# A nanobody against ribosomal protein bL21

The surface this nanobody covers is a largely hydrophobic patch of strands and an adjoining loop on bL21, a protein of the bacterial large ribosomal subunit.

Target sequence: MIAVIETSGRQYIVEEGKKIVLQRVKKRNGDAVVFDKVLLISGTGAFEVGNPYLSKASVTGKIVRDTKKKITVWKFKSKVRYRKKKGYTNNYSEVLIESIKH

Starting nanobody: QVQLQESGGGLVQAGGSLRLSCAASGYTYGIYAYGWYRQAPGKEREFVAAIIGDEFTSYADSVKGRFTISRDNAKNTVYLQMNSLKPEDTAVYYCAAVRLDYRPREYWGQGTQVTVSS

Computed backbone of the complex, before any changes:
Amino acid sequence: MIAVIETSGRQYIVEEGKKIVLQRVKKRNGDAVVFDKVLLISGTGAFEVGNPYLSKASVTGKIVRDTKKKITVWKFKSKVRYRKKKGYTNNYSEVLIESIKH
Amino acid sequence: QVQLQESGGGLVQAGGSLRLSCAASGYTYGIYAYGWYRQAPGKEREFVAAIIGDEFTSYADSVKGRFTISRDNAKNTVYLQMNSLKPEDTAVYYCAAVRLDYRPREYWGQGTQVTVSS
Repeated sequence: MIAVIETSGRQYIVEEGKKIVLQRVKKRNGDAVVFDKVLLISGTGAFEVGNPYLSKASVTGKIVRDTKKKITVWKFKSKVRYRKKKGYTNNYSEVLIESIKH
Repeated sequence: QVQLQESGGGLVQAGGSLRLSCAASGYTYGIYAYGWYRQAPGKEREFVAAIIGDEFTSYADSVKGRFTISRDNAKNTVYLQMNSLKPEDTAVYYCAAVRLDYRPREYWGQGTQVTVSS
């Protein structure tokens, strides 16, 4: 069963038993999360399409870890090749999708 | 409005293959997802496969490894390649499409019969 959810202004395709990566949520590893903005569900006898959301639908997941990603930036000086790394950290949560209720 | 037309159904012996096609016409801009569903006599319509966006695919457990869904956006067509067919795959197969833009809607084809003889 697949759903399309909306959270933090972004859409995610989710499937039961699979992980997604989101902007970090304020929850500990092992905590449950619930997504109630569901746009689309597939996997039964029809597509279920929200306008814009399916009011009786929800997606439940579990936080499995926090993930940080860095972006490396190169700096150069005019006459000498100068290599300096400058990282930016973006915080994400990995969420295991446990159920799609509809 | 979107019209869907399935083709490629027919009679095939067990172990054989068929490729279903579903051509979308009309206002096809913004089709977000396609799906294949099937209904055997006396049973409820059940999910077979879906493709969401360009490449995210999902399958019913009963068809995993045997069926492949794909889409060709230039032709506004979705396909279902069905291999290793079993008599239990006998059903009317329906194509469905979804737009998720300003007014989300689902659209249905009229269905194509697939019959798998033993």

Numbering runs sequentially along each chain, without an antibody scheme. Every structure and effect on binding here comes from computer modelling, and none is measured. Each candidate makes one or more swaps in the running best, initially the starting nanobody.

## The edge of CDR1 and the CDR3 loop

What does Y34F do in CDR1?

Prediction: Affinity increases, and the candidate becomes the running best. Both rings only graze the target's Phe47, so removing the hydroxyl may act indirectly. In the framework, binder Tyr37 gains a hydrogen bond to the backbone of target Gly43, while binder Phe47 loses contact with that glycine.

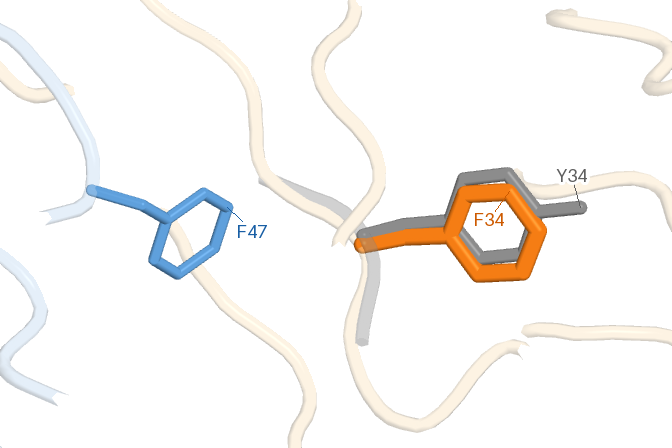
Y34F beside target Phe47, with the old side chain gray, the new one orange and target residues blue, as in all close-ups. Each close-up shows one of several predicted models, with close polar atoms joined by dashes; some don't hold up in repeat predictions, and the text doesn't count them.

How does P104N fare in CDR3?

Prediction: Affinity decreases. The proline only brushes the target loop, whereas asparagine packs against its Val49 and Gly50 and hydrogen-bonds to the backbone of its Gly50 and Pro52. Binder Tyr37 loses its bond to target Gly43. Proline's rigidity may be worth more than the added contacts.

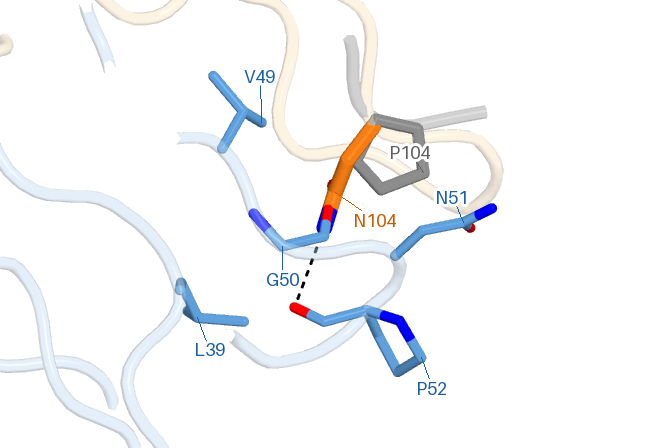
P104N near target Val49, Gly50 and Pro52, with the old binder laid onto the new pose.

And R105I, next door?

Prediction: Affinity falls sharply. Arginine hardly reaches target Val49, and isoleucine makes no lasting contact. The pose shifts, however, and binder Ala33 leaves target Phe47. Perhaps a side chain branched so near the backbone disturbs the shape of CDR3.

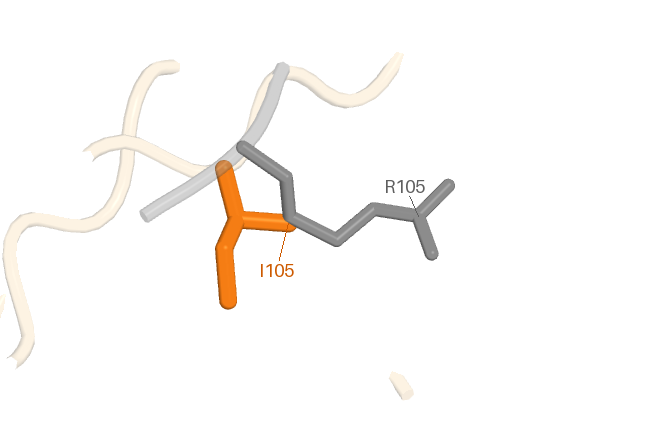
R105I, with the old binder laid onto the new pose and no target residue close enough to draw.

## CDR1 and CDR2 over the target's strands

What follows from Y32I/I52V/S58H?

Prediction: Affinity rises, and all three swaps carry forward. Binder Ile32 touches target Val4 and Leu40 more lightly than tyrosine does, and Val52 keeps the packing on target Ile2 and Ile13. Where serine rests on target Ile2, the longer His58 hydrogen-bonds to the side chain and backbone of target Ser42. That polar pairing plausibly helps, but no swap is isolated.

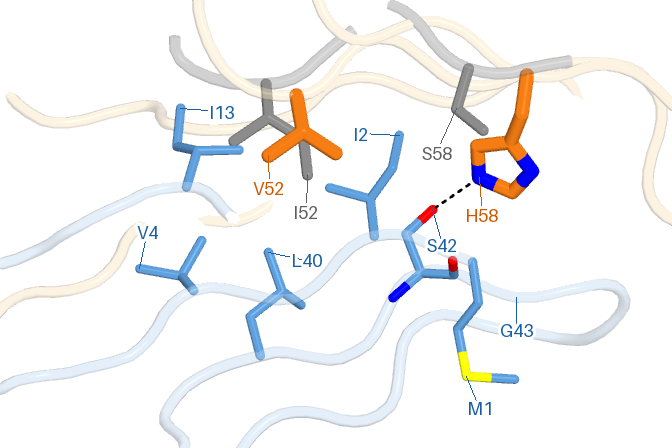
I52V and S58H among target Ile2, Ile13, Ser42 and Gly43.

Does F56L/H58R in CDR2 make a difference?

Prediction: Affinity is about the same, so the running best stays. The smaller leucine keeps target Ile2 but gives up Ile13 and Glu15. Arginine trades the bonds to target Ser42 for one to the Met1 backbone and a salt bridge with Glu15. Gains and losses may cancel.

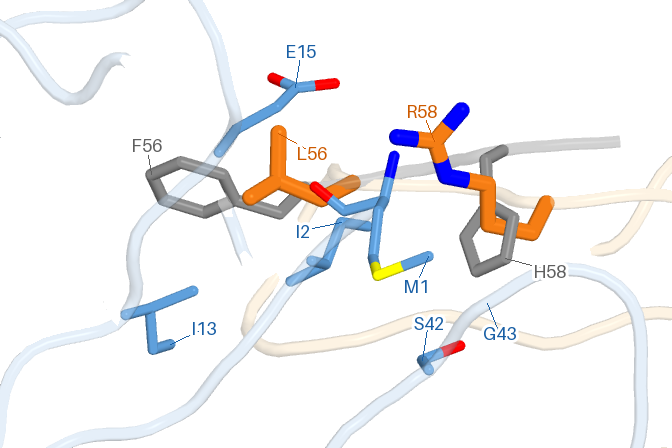
H58R and F56L near target Met1, Ile2, Glu15 and Ser42.

What about I32R/V52Y/G53H, across CDR1 and CDR2?

Prediction: This candidate's affinity decreases. Binder Arg32 replaces light hydrophobic contacts with a hydrogen bond to target Gln11. Tyr52 keeps target Ile13 but loses Ile2, and His53 lacks even glycine's faint touch on Ile13. Larger, more polar residues may suit this greasy patch poorly, though the blame cannot be divided.

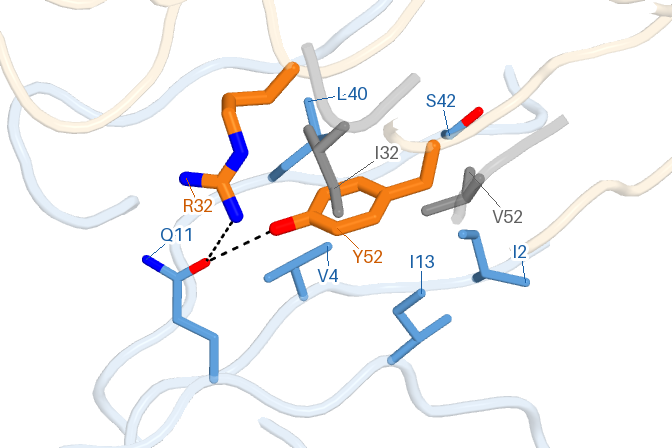
V52Y and I32R near target Ile2, Gln11 and Ile13.

## CDR3 along the target's loop

How does P104M compare?

Prediction: Affinity goes down. Proline by now rests against target Pro52, while methionine reaches target Leu39 and Val49 instead, and binder Val98 loses target Leu40. As with asparagine, giving up the ring may loosen CDR3.

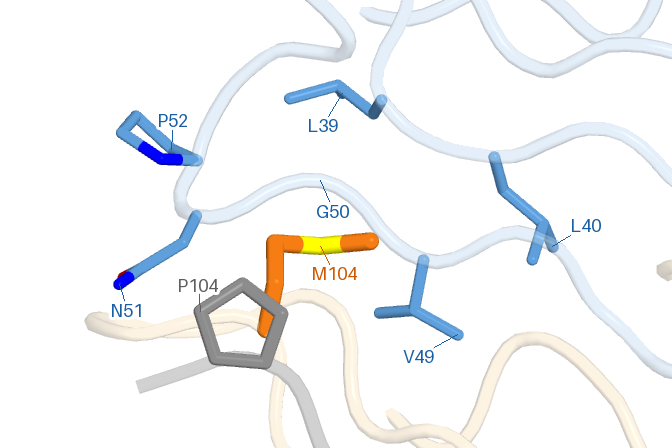
P104M near target Leu39, Val49 and Pro52.

What happens with L100I?

Prediction: Affinity holds steady, and leucine is retained. It lies against target Val4, Leu39 and Leu40, whereas isoleucine meets target Gln11. The contacts do not explain why leaving those hydrophobic partners costs nothing apparent.

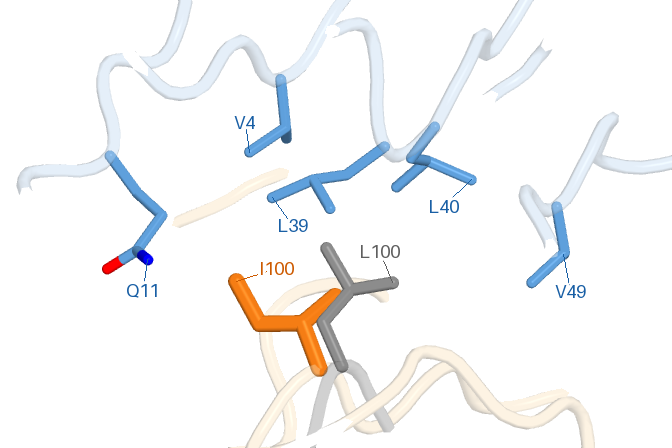
L100I near target Val4, Gln11, Leu39 and Leu40.

Where does V52I/H58D/P104N lead?

Prediction: Affinity declines. Binder Ile52 adds target Leu40 to valine's partners, but Asp58 exchanges the bonds to target Ser42 for one to the Met1 backbone, and Asn104 has no stable partner. P104N is already unfavorable alone in an earlier design, so the CDR2 swaps are hard to judge.

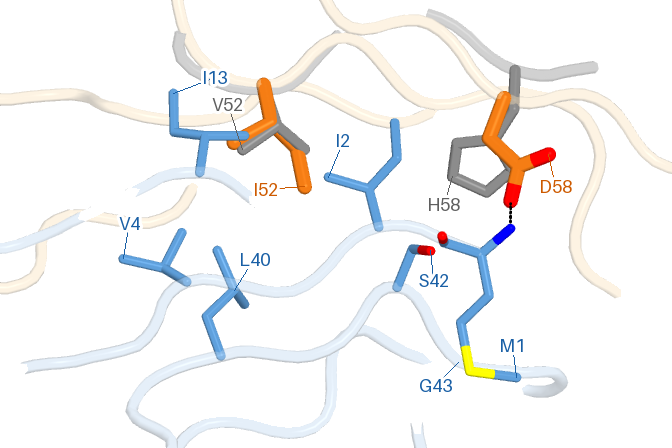
V52I and H58D near target Met1, Ile2, Leu40 and Ser42.

## Around the target's Phe47 and Ser42

What is the effect of G35W/A50Y, in CDR1 and CDR2?

Prediction: Affinity drops steeply. Tryptophan packs on target Phe47, which glycine scarcely touches, and tyrosine extends beyond alanine's contact with that ring to target Ile2 and Ser42. Binder Tyr37 loses its hydrogen bond to the backbone of target Phe47, which suggests crowding.

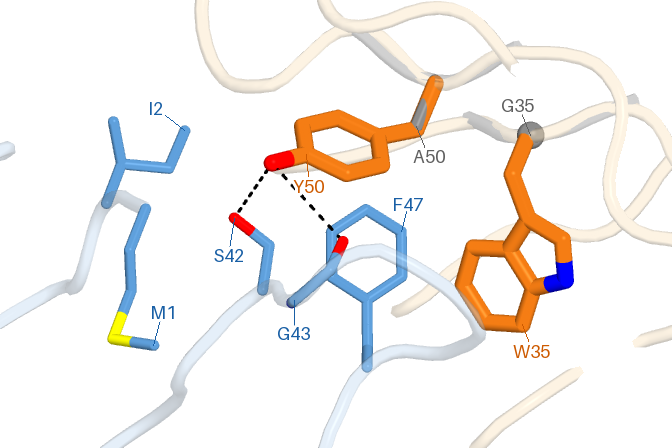
A50Y and G35W around target Ile2, Ser42 and Phe47, with the old binder laid onto the new pose.

And A50Y alone?

Prediction: The decrease in affinity is again large, so this swap suffices for a heavy loss. Tyrosine still meets target Phe47 and even hydrogen-bonds to target Ser42 and Gly43, but binder Glu106 loses its contact with that ring. Alanine probably leaves room that the target's loop needs.

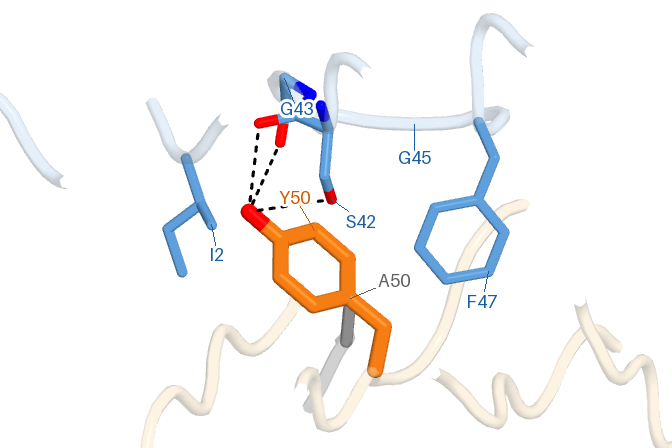
A50Y near target Ile2, Ser42, Gly43 and Phe47.

What does A96V do at the base of CDR3?

Prediction: Affinity decreases. Alanine and valine both lie against target Phe47, and binder Glu106 again loses the ring. Even a little added bulk may nudge it out of place.

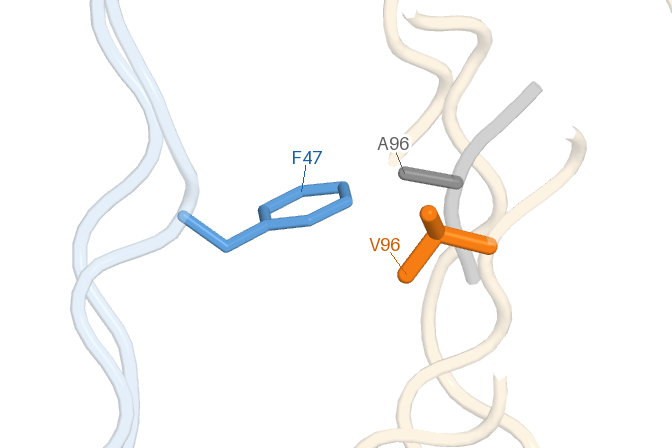
A96V beside target Phe47.

How does A50R/H58R/A96F turn out?

Prediction: Affinity is far lower. Binder Arg50 and Phe96 still contact target Phe47, as the alanines do. Arg50 now hydrogen-bonds to target Ser42, and Arg58 turns to the backbone of target Gly43. Binder Val98 loses target Leu40. Crowding would fit the earlier results, though these swaps are not separated.

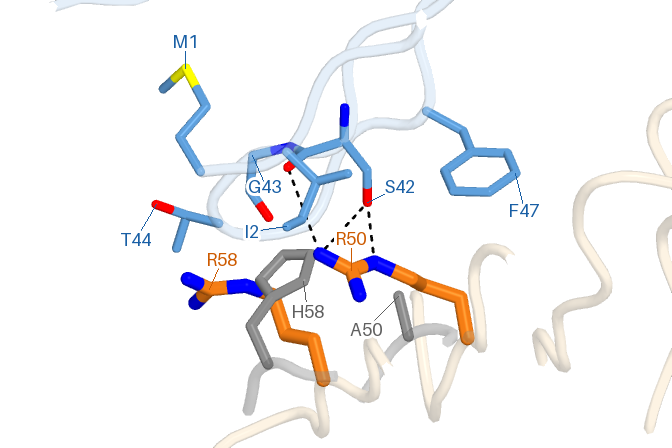
H58R and A50R near target Ser42, Gly43, Thr44 and Phe47.

What comes of H58D/P104D?

Prediction: Affinity weakens. Binder Asp58 merely skims target Ser42, without histidine's hydrogen bonds, and Asp104 loses proline's contact with target Pro52. Either change could be responsible, as neither carboxylate finds a firm partner.

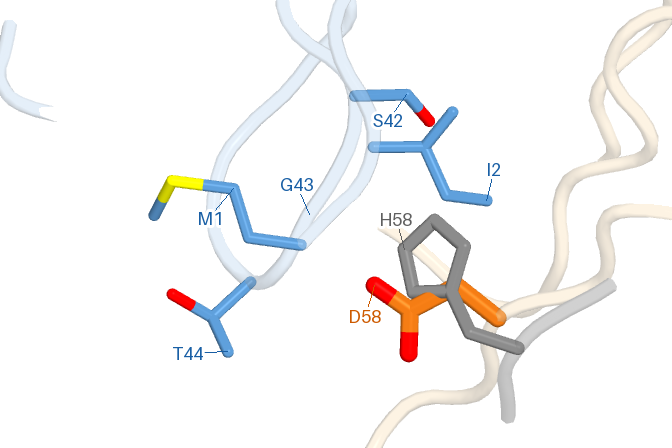
H58D near target Met1, Ile2, Ser42 and Gly43.

How does A50F behave?

Prediction: A large decrease in affinity follows. Phenylalanine spreads beyond target Phe47 onto Ser42 and Gly43, and binder Glu106 loses target Phe47. Since the loss occurs with or without tyrosine's hydroxyl, size is the likely cause.

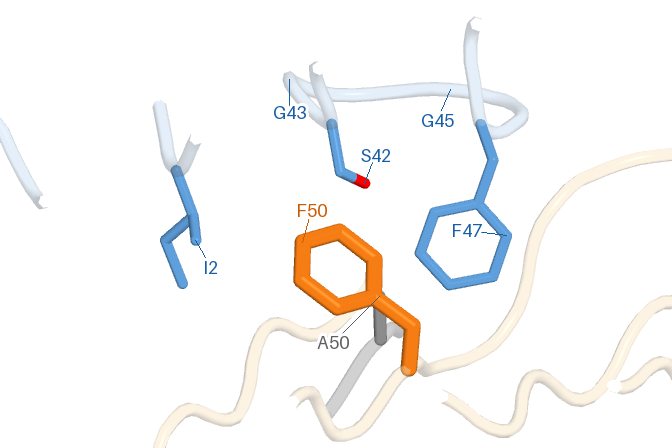
A50F near target Ser42, Gly43 and Phe47.

What about A33Y in CDR1?

Prediction: Affinity is essentially unchanged, and the swap is not kept. Tyrosine preserves alanine's contact with target Phe47 and adds target Leu40 and Ser42. Binder Trp108 gains that ring while binder Ala50 loses it. There seems to be room here, but no net benefit from filling it.

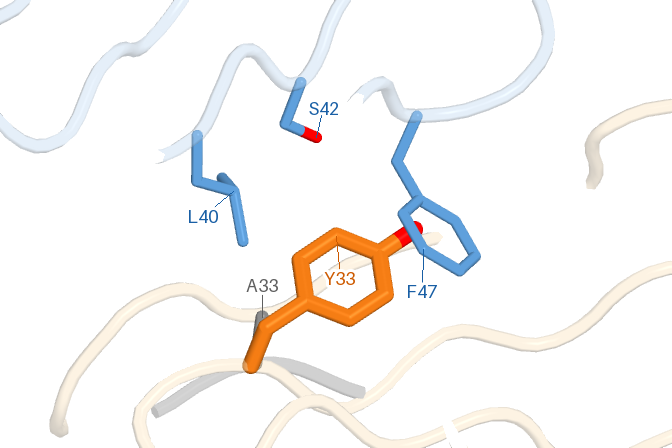
A33Y near target Leu40, Ser42 and Phe47.

## CDR3 beside the target's Val49

What does R105Y/E106R do?

Prediction: Affinity increases, making this the running best. Binder Tyr105 loses arginine's faint touch on target Val49. Where glutamate only packs on target Phe47, Arg106 also hydrogen-bonds to its backbone and reaches Val49, plausibly because arginine is longer and can donate hydrogen bonds. Binder Arg103 gains a bond to target Asn51. Neither swap can take sole credit, but position 105 evidently need not be arginine.

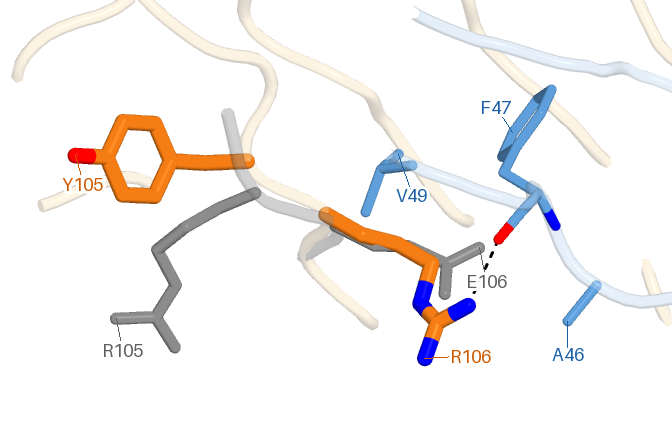
E106R and R105Y near target Ala46, Phe47 and Val49, with the old binder laid onto the new pose.

And V98L?

Prediction: Affinity decreases greatly. Valine fits among target Leu40, Phe47 and Val49, whereas leucine loses Phe47. The pose shifts, and binder Tyr37 comes away from target Gly45. The longer side chain probably overfills a snug space.

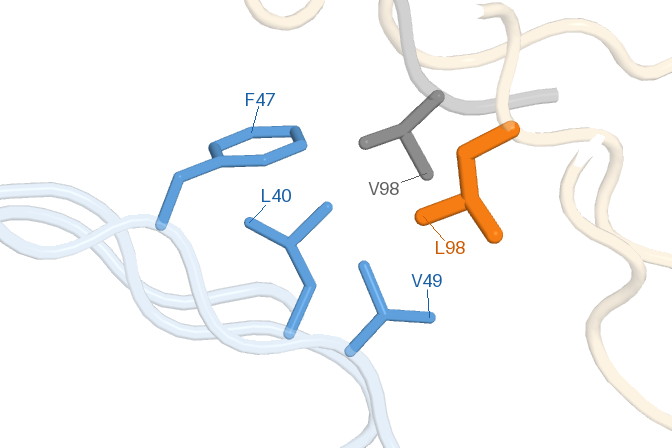
V98L among target Leu40, Phe47 and Val49.

## The complex as a whole

The best design overall carries Y32I/Y34F/I52V/S58H/R105Y/E106R. Its predicted affinity is far above that of the start, and its interface is modelled with confidence.

Final nanobody: QVQLQESGGGLVQAGGSLRLSCAASGYTYGIIAFGWYRQAPGKEREFVAAIVGDEFTHYADSVKGRFTISRDNAKNTVYLQMNSLKPEDTAVYYCAAVRLDYRPYRYWGQGTQVTVSS

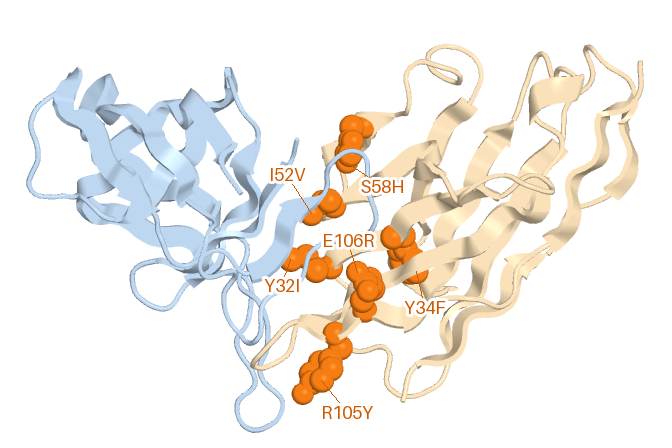
The final complex, with the target pale blue, the binder pale orange and side chains that differ from the start as orange spheres.

## What this target wants

The predictions favor small hydrophobic side chains around the target's Phe47: alanine at binder positions 50 and 96, and valine at 98, which also meets target Leu40 and Val49. Position 33 tolerates more bulk.

Over the target's Val4, Ile2 and Ile13, the favored design places hydrophobic Ile32, Val52 and Phe56, and it prefers phenylalanine to tyrosine at 34. Its hydrogen bonds run from binder His58 to target Ser42, Arg103 to target Asn51, and Tyr37 and Arg106 to the backbone of the target's loop. His58 and Arg106 each arrive with other swaps, so their individual value is uncertain.

The predictions argue against enlarging binder positions 50, 96 or 98, replacing Pro104, or putting isoleucine at 105. On this surface, extra contacts do not appear to make up for crowding.